Target: a bacterial response regulator.

Target sequence: MSKGKILVVDDEPELVRAVSMRLRAEGYDVLTAMDGMQATNVAMRETLDLIILDIGMPAGDGHVVARRLRESIRTSAIPIIFLTAKTSELDFSRAYDEGVDKYITKPYDPLELMSAVDSLMRTGDQRQVT

Starting nanobody, numbered sequentially along the chain: QVQLQESGGGLVQAGDSLRLSCTTSGSTENIQIRGWFRQAPGEEREFGASIWNDGDTLYADSVKGRFTISRDNAKNTVYLQMNSLKAEDTAVYYCAARDRPIGRDRRNSKYWGQGTQVTVSS

Folding the sequences together gives this model.
């Protein structure tokens, strides 16, 4: 039985592959997207339990994706982890306003990422009240 | 409802230090992150620092190395230690706290204090 469905969004194919392999080894179903437009489309069509999202992407940056997800009732409660090389004050302020649940800067520690996923997946279950 | 109360602001000289405190009360069990924003006159409120429940921190570049955010969970209090203060740090400092986003009422996930004035004279 799947532990949940996670979307991994990054324009770096080797990062997406590595993160996806680790998540699948932990029992998650993993979907992928290579840009913000794909990510938004997947999130609106699928029932996701968590999104790992890069900011700096060529077709729709991660801030645009995060804001769109928070504006729709279907997706507004999905936990978002930013996994990104962006570290500007504006990036941090936007992430706070967008309700980003964890901000991990590249280069990243895979154990830190997996721990954040595990924590948010458990908290997410408690937060889903009808 | 979550209530935030700041203290510790004041008038200091450039190069001085100040320590701000923010005590959180009310329904705090779902708070995921706490932090400090600041607003200079005529400017928009900008991010300063944040601390997550697991102790991880995040700092704006403009304060990194000079400001340190910390917490005392037993007191439900978050601190901002501000060292090497500059005239540019003059602002109202707001404590902020955030729940995880809740799909039905996004706006209830963010809480703000009333602010405390920090003035740094040259």
């Amino acid at each position: 039985m799947s532990k949940g469905k996670i979307l991994v969004v990054d324009d770096e194919p080797e990062l997406v592959r590595a993160v996806s392999m680790r998540l699948r080894a932990e029992g998650y179903d993993v979907l992928t997207a290579m840009d913000g437009m794909q990510a938004t489309n997947v999130a609106m069509r699928e029932t996701l339990d968590l999104i790992i999202l890069d900011i700096g992407m060529p077709a729709g940056d991660g801030h645009v994706v995060a804001r769109r997800l928070r504006e729709s009732i279907r997706t507004s409660a999905i936990p978002i982890i930013f996994l990104t090389a962006k570290t500007s004050e504006l990036d941090f302020s936007r992430a706070y306003d967008e309700g980003v649940d964890k901000y991990i800067t590249k280069p990243y520690d895979p154990l830190e990422l997996m721990s954040a996923v595990d924590s948010l997946m458990r908290t997410g279950d408690q937060r889903q009240v009808t | 409802q979550v209530q935030l109360q700041e203290s510790g602001g004041g008038l200091v000289q450039a190069g001085d230090s100040l320590r701000l405190s923010c005590t959180t009360s009310g329904s705090t069990e779902n708070i995921q992150i706490r932090g400090w924003f600041r607003q200079a006159p005529g400017e928009e409120r900008e991010f300063g620092a944040s601390i997550w429940n697991d102790g991880d921190t995040l700092y704006a570049d403009s304060v990194k190395g000079r400001f340190t955010i910390s917490r005392d969970n037993a007191k439900n209090t978050v601190y901002l230690q501000m060292n090497s203060l500059k005239a540019e740090d003059t602002a109202v400092y707001y404590c902020a706290a955030r729940d995880r986003p809740i799909g039905r009422d996004r706006r209830n996930s963010k809480y703000w204090g009333q602010g405390t004035q920090v003035t740094v004279s040259s």

Every structure and every effect on binding described here is computed by a model; none has been measured in an experiment.

## Mutant 1: L58D

Problem: The starting design is the first current lead. Its Leu58, in the binding loop CDR2, packs on the target's Phe92 and Tyr103. The substitution L58D puts a small, charged side chain there. Is the L58D variant predicted to bind the target worse?

Solution: No, about equally, so the current lead stays unchanged. In the model, Asp58 still packs on the target's Phe92 but loses Tyr103. The lost contact apparently costs little, though the contacts don't show what makes up for it.

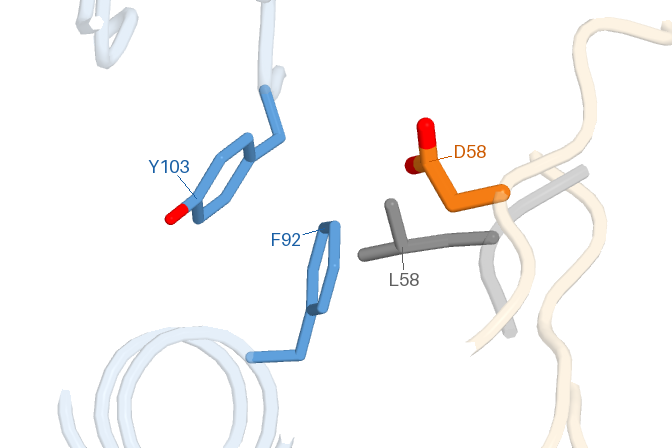
Close-up of L58D with the target's Phe92 and Tyr103; the old side chain is gray, the new one orange and the target's residues blue. In every panel, a dashed line is a polar contact in that particular model; the text goes by what most predictions agree on, which may be fewer bonds.

## Mutant 2: R98Q

Problem: Arg98 lies in CDR3 of the binder. It packs on the target's Tyr96 and Gly99, and its side chain hydrogen-bonds to the backbone of the target's Gly99 and Val100. Indicate whether R98Q is predicted to raise, lower or preserve binding to the target.

Solution: It is predicted to lower it, and the current lead is kept. The model can't place this mutant reliably, so there are no new contacts to read. Glutamine is polar but shorter and uncharged, and it probably can't replace all that the arginine does.

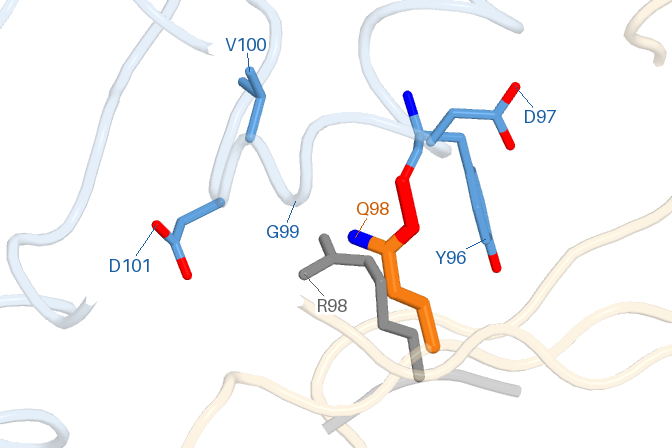
Close-up of R98Q with the target's Tyr96, Asp97, Gly99, Val100 and Asp101.

## Mutant 3: D56F

Problem: The binder's Asp56, in CDR2, forms a salt bridge with the target's Lys102, although it also sits near the like-charged Glu112 of the target. D56F swaps the acid for a large aromatic ring. Is the interaction with the target likely to be reinforced by D56F?

Solution: No, the model expects it to be undermined, and the current lead stands. The predicted pose is too uncertain to show what Phe56 touches. A likely reason is charge: phenylalanine cannot form the salt bridge to Lys102.

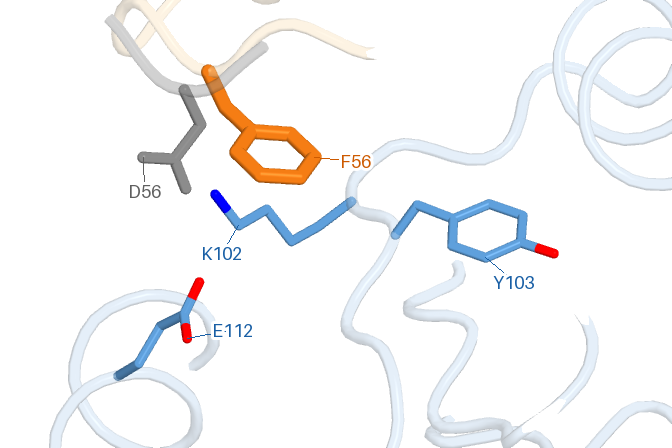
Close-up of D56F with the target's Lys102, Tyr103 and Glu112.

## Mutant 4: L58T

Problem: This substitution returns to the binder's Leu58, which packs on the target's Phe92 and Tyr103 from CDR2. Threonine is smaller and more polar. Does L58T improve predicted binding to the target?

Solution: No, it makes predicted binding worse, and the current lead is unchanged. No trustworthy pose emerges, so Thr58's contacts are unknown. Lost greasy surface is a tempting explanation, but L58D loses it too and comes out level. The reason stays open.

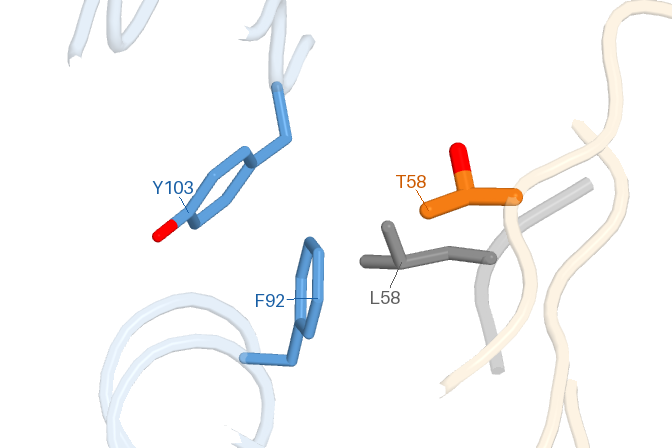
Close-up of L58T with the target's Phe92 and Tyr103.

## Mutant 5: G103W

Problem: Gly103 is in the binder's CDR3, where its backbone hydrogen-bonds to the target's Ser76. G103W replaces the smallest residue with the largest. Is the G103W variant predicted to bind the target worse?

Solution: Yes, worse, so the glycine stays in the current lead. The model gives no dependable placement for Trp103. Its bulk may be hard to fit where the binder's backbone comes so close to the target.

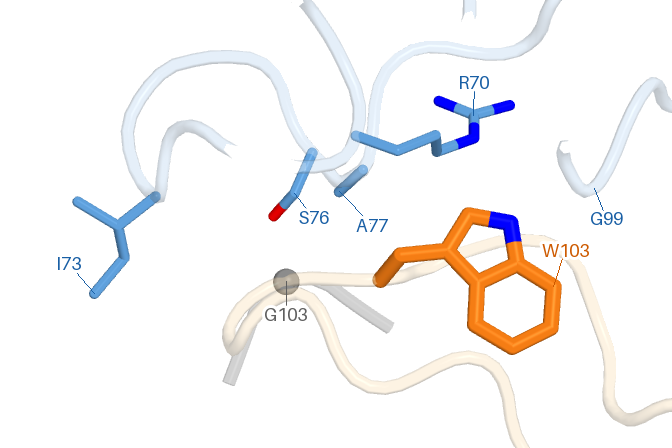
Close-up of G103W with the target's Arg70, Ile73, Ser76, Ala77 and Gly99.

## Mutant 6: R104M

Problem: Next door in CDR3, the binder's Arg104 makes only a glancing contact with the target's Ile73. R104M removes its positive charge and leaves a flexible, greasy side chain. Indicate whether R104M is predicted to raise, lower or preserve binding to the target.

Solution: It is predicted to lower it, and the current lead goes on as before. The mutant's own pose is not reliable enough to read. So slight a starting contact doesn't explain the loss.

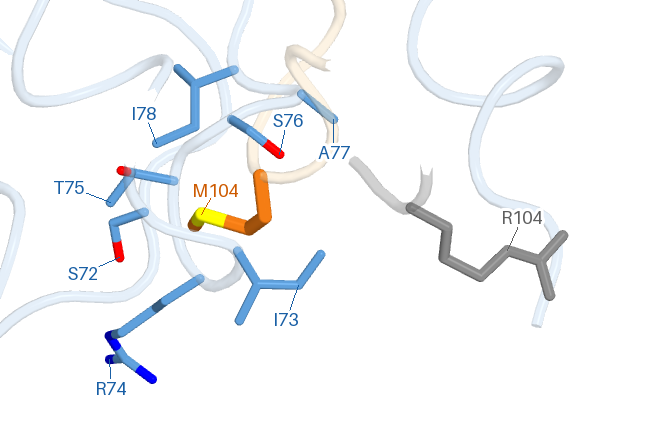
Close-up of R104M, the variant laid onto the earlier design's pose, with the target's Ser72, Ile73, Arg74, Thr75, Ser76, Ala77 and Ile78.

## Mutant 7: R100H

Problem: Arg100, also in the binder's CDR3, forms a salt bridge with the target's Asp101 and packs on the target's Thr123. Is the interaction with the target likely to be reinforced by R100H?

Solution: No, the prediction is that it is undermined, and Arg100 is retained. Where His100 would settle is unclear from the model. Histidine is shorter and mostly uncharged at neutral pH, so a weaker attraction to Asp101 is the likely cause.

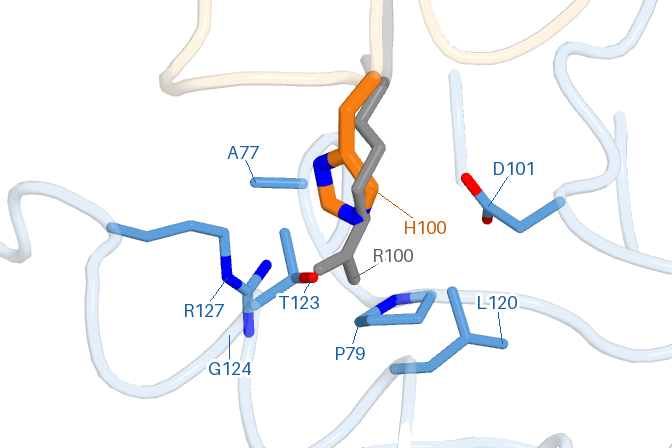
Close-up of R100H with the target's Ala77, Pro79, Asp101, Leu120, Thr123, Gly124 and Arg127.

## Mutant 8: R106Q

Problem: The binder's Arg106, in CDR3, packs on the target's Arg70 despite their like charges. Its side chain also hydrogen-bonds to the backbone of the target's Asp97 and Glu98. Does R106Q, which removes the charge, improve predicted binding to the target?

Solution: No, it makes predicted binding worse, and the current lead is still the starting design. The model settles on no clear pose for Gln106. Easing the repulsion from Arg70 evidently isn't enough; the shorter side chain may give up contacts that matter more.

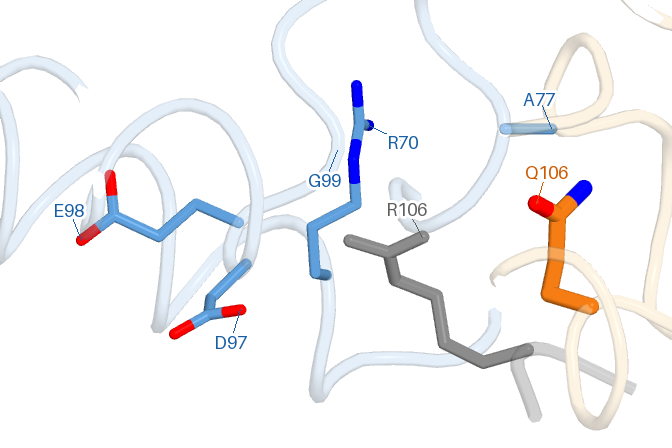
Close-up of R106Q with the target's Arg70, Ala77, Asp97, Glu98 and Gly99.

## Mutant 9: N53W

Problem: Asn53 sits in the binder's CDR2 and has no lasting contact with the target. N53W puts a large aromatic side chain in its place. Is the N53W variant predicted to bind the target worse?

Solution: No, better, and by a large margin. N53W is carried forward in the new current lead. Trp53 packs on the target's Ser119 and Leu120, while the neighbouring Trp52 of the binder gains the target's Val100 and Tyr103. The binder's Arg100 loses its packing on Thr123. The likely gain is new buried surface from a residue that was idle before.

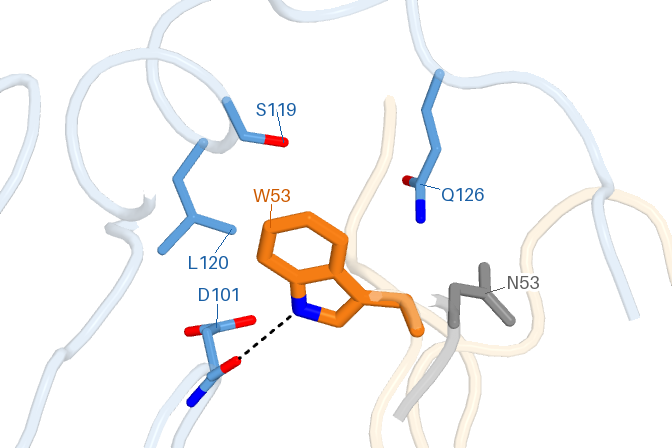
Close-up of N53W with the target's Asp101, Ser119, Leu120 and Gln126.

## Mutant 10: W52R

Problem: In the current lead, the binder's Trp52, in CDR2, packs on the target's Val100, Asp101, Lys102 and Tyr103. W52R trades this broad ring for a positive charge. Indicate whether W52R is predicted to raise, lower or preserve binding to the target.

Solution: It is predicted to lower it greatly, so Trp52 stays. The whole pose shifts. Arg52 hydrogen-bonds to the backbone of the target's Asp101 and packs on Lys102, but Asp54 of the binder loses its salt bridge with that lysine, and Trp53 loses Leu120. Placing a positive charge beside Lys102 probably contributes, along with the lost aromatic surface.

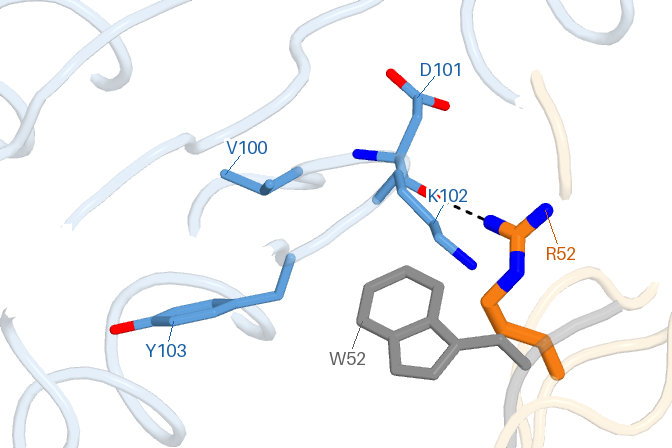
Close-up of W52R with the target's Val100, Asp101, Lys102 and Tyr103.

## Mutant 11: A96M

Problem: Ala96, in the binder's CDR3, packs on the target's Tyr96. A96M keeps the site greasy but makes the side chain much longer. Is the interaction with the target likely to be reinforced by A96M?

Solution: No, the model expects it to be badly undermined, and the current lead is unchanged. Met96 still packs on the target's Tyr96, but the pose shifts and the backbone hydrogen bond from the binder's Ala97 to that tyrosine disappears. New contacts from the binder's Arg98 and Arg106 don't compensate. The longer side chain is probably too big for this spot.

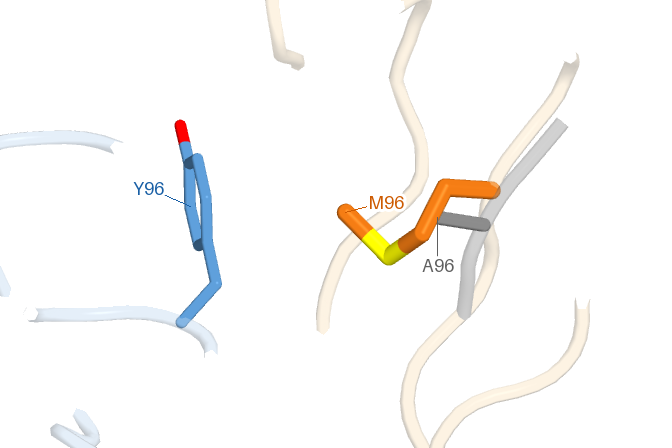
Close-up of A96M with the target's Tyr96.

## Mutant 12: I33L

Problem: Ile33, in the binder's CDR1, packs on the target's Tyr96. I33L keeps the same atoms but branches them differently. Does I33L improve predicted binding to the target?

Solution: Yes, it is predicted to bind better, and I33L joins N53W in the current lead. Leu33 packs on the same Tyr96, and the binder's Arg100 regains its packing on the target's Thr123. A better fit of the leucine against the ring is possible, but the contacts alone don't establish it.

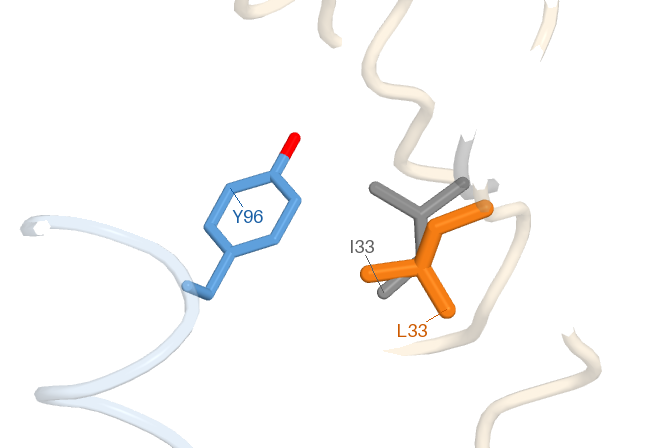
Close-up of I33L with the target's Tyr96.

## Mutant 13: Q32Y

Problem: One position earlier in CDR1, the binder's Gln32 hydrogen-bonds through its side chain to the target's Asp101. Q32Y offers an aromatic ring that still carries a polar group. Is the Q32Y variant predicted to bind the target worse?

Solution: No, better. The current lead now holds N53W, I33L and Q32Y. Tyr32 packs on the target's Val100 and Asp101, and its side chain hydrogen-bonds to the backbone of Val100. The binder's Arg98 and Arg100 gain hydrogen bonds to the backbone of Asp97 and Asp101, while Trp53 loses contacts with Ser119 and Leu120. Tyrosine probably suits the site by combining packing surface with a polar group.

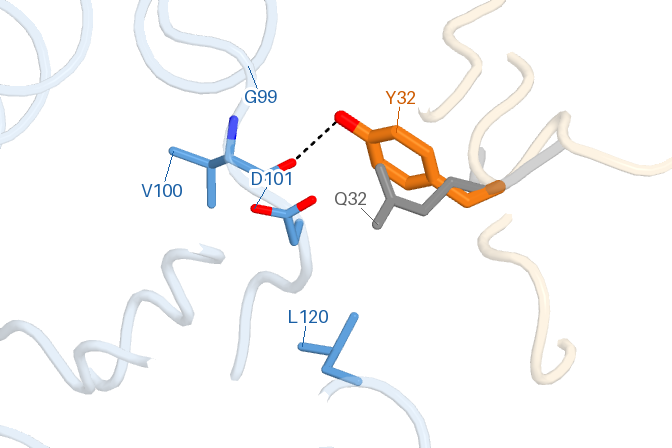
Close-up of Q32Y with the target's Gly99, Val100, Asp101 and Leu120.

## Mutant 14: D56L

Problem: The binder's Asp56 still pairs with the target's Lys102 and still lies near Glu112. D56L replaces it with a greasy side chain smaller than phenylalanine. Indicate whether D56L is predicted to raise, lower or preserve binding to the target.

Solution: It is predicted to lower it, so Asp56 stays. Leu56 only brushes Lys102, and the binder's Trp53 loses its packing on Ser119, though Trp52 gains Val100. As with D56F, the missing negative charge is the likely reason.

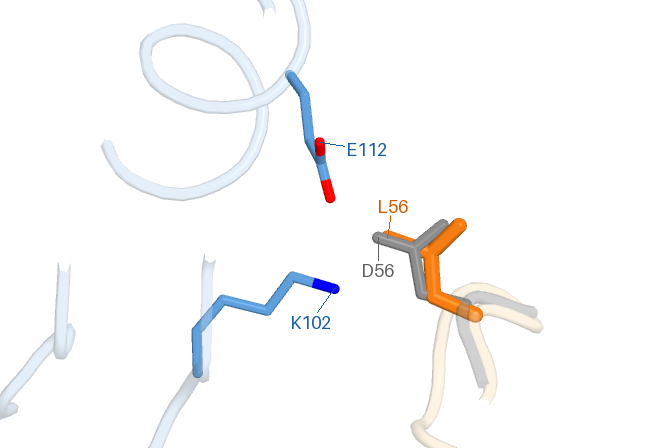
Close-up of D56L with the target's Lys102 and Glu112.

## Mutant 15: Y32V

Problem: In the current lead, the binder's Tyr32 packs on the target's Val100 and Asp101 and hydrogen-bonds to the backbone of Val100. Y32V leaves a small, greasy side chain. Is the interaction with the target likely to be reinforced by Y32V?

Solution: No, the model has it undermined, and Tyr32 is kept. Val32 has no lasting contact with the target. Two arginine hydrogen bonds, from Arg98 to Asp97 and from Arg100 to Asp101, also vanish, while Arg100 gains one to the backbone of Leu120. Valine probably lacks both the size and the polar group this site uses.

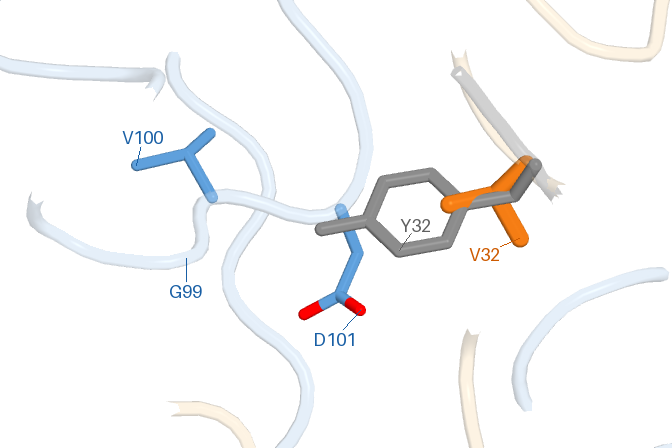
Close-up of Y32V with the target's Gly99, Val100 and Asp101.

## Mutant 16: L58F

Problem: The binder's Leu58 packs on two aromatic residues of the target, Phe92 and Tyr103. L58F adds a third ring. Does L58F improve predicted binding to the target?

Solution: No, it's roughly neutral, and the current lead keeps its leucine. Phe58 packs on the same two residues. Elsewhere, the binder's Trp52 gains Val100 and Trp53 loses Ser119. The unchanged local packing fits the level result.

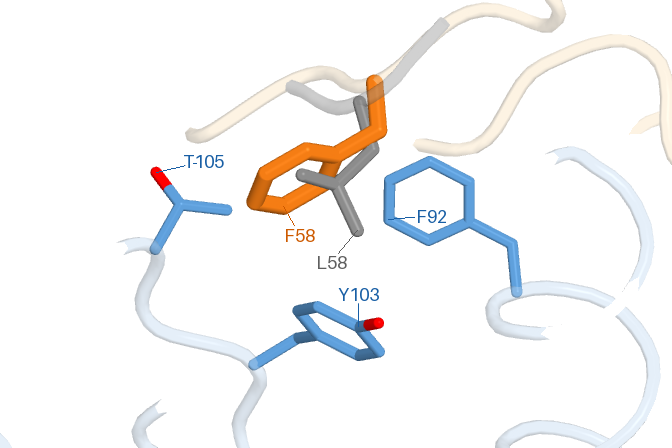
Close-up of L58F with the target's Phe92, Tyr103 and Thr105.

## Mutant 17: D56W

Problem: D56W puts the largest aromatic side chain where the binder's Asp56 forms its salt bridge with the target's Lys102. Is the D56W variant predicted to bind the target worse?

Solution: Yes, worse, and the current lead stands. Trp56 packs on the target's Lys102 and Glu112 and hydrogen-bonds to the backbone of Tyr103, yet these contacts don't make up the difference. The lost charge pairing with Lys102 again seems the best explanation.

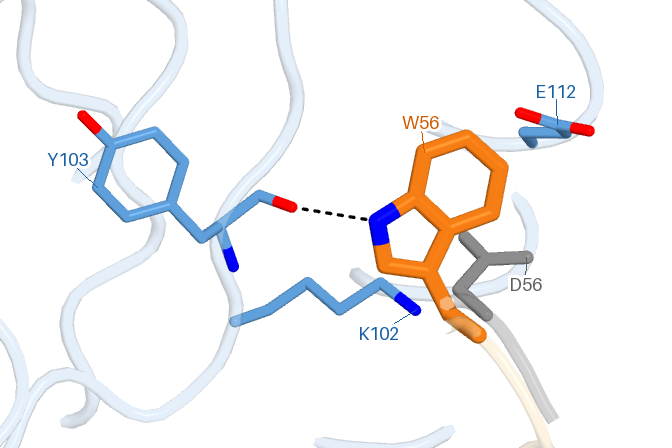
Close-up of D56W with the target's Lys102, Tyr103 and Glu112.

## The final design

The overall best is the starting nanobody with N53W, I33L and Q32Y, predicted to bind far better than the start.

Final sequence: QVQLQESGGGLVQAGDSLRLSCTTSGSTENIYLRGWFRQAPGEEREFGASIWWDGDTLYADSVKGRFTISRDNAKNTVYLQMNSLKAEDTAVYYCAARDRPIGRDRRNSKYWGQGTQVTVSS

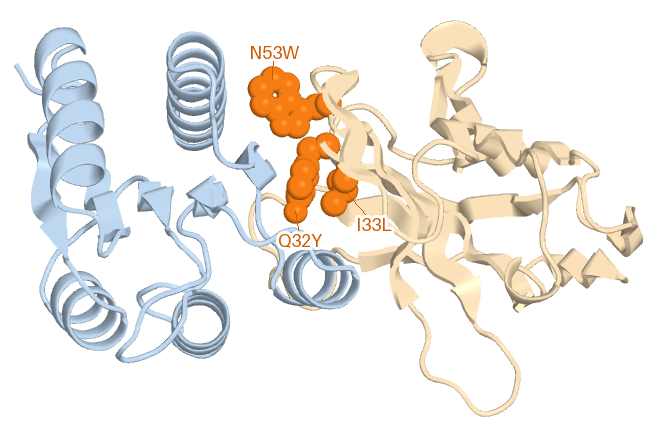
The whole final complex, with the target pale blue, the binder pale orange and the side chains that differ from the start shown as orange spheres.

## The target's preferences

Problem: What does this target want from a binder?

Solution: The predictions favor large aromatic side chains at 52 and 53 in CDR2: Trp53 brings the largest single gain, and replacing Trp52 with arginine is very costly. In CDR1 they favor tyrosine at 32, ahead of glutamine and valine, and leucine over isoleucine at 33, both by the target's Tyr96 to Asp101 stretch.

Position 56 favors a negative charge facing Lys102, since phenylalanine, leucine and tryptophan all do worse. Position 58 is more forgiving: leucine, aspartate and phenylalanine come out level, but threonine does not, for no clear reason.

In CDR3, the predictions favor keeping Arg98, Arg100, Arg104 and Arg106, small Ala96 against the target's Tyr96, and Gly103. Each rests on a single substitution, and only the Ala96 mutant has a readable pose. What to avoid, then, is extra bulk at 96 and probably 103, positive charge at 52 beside Lys102, and loss of the acid at 56.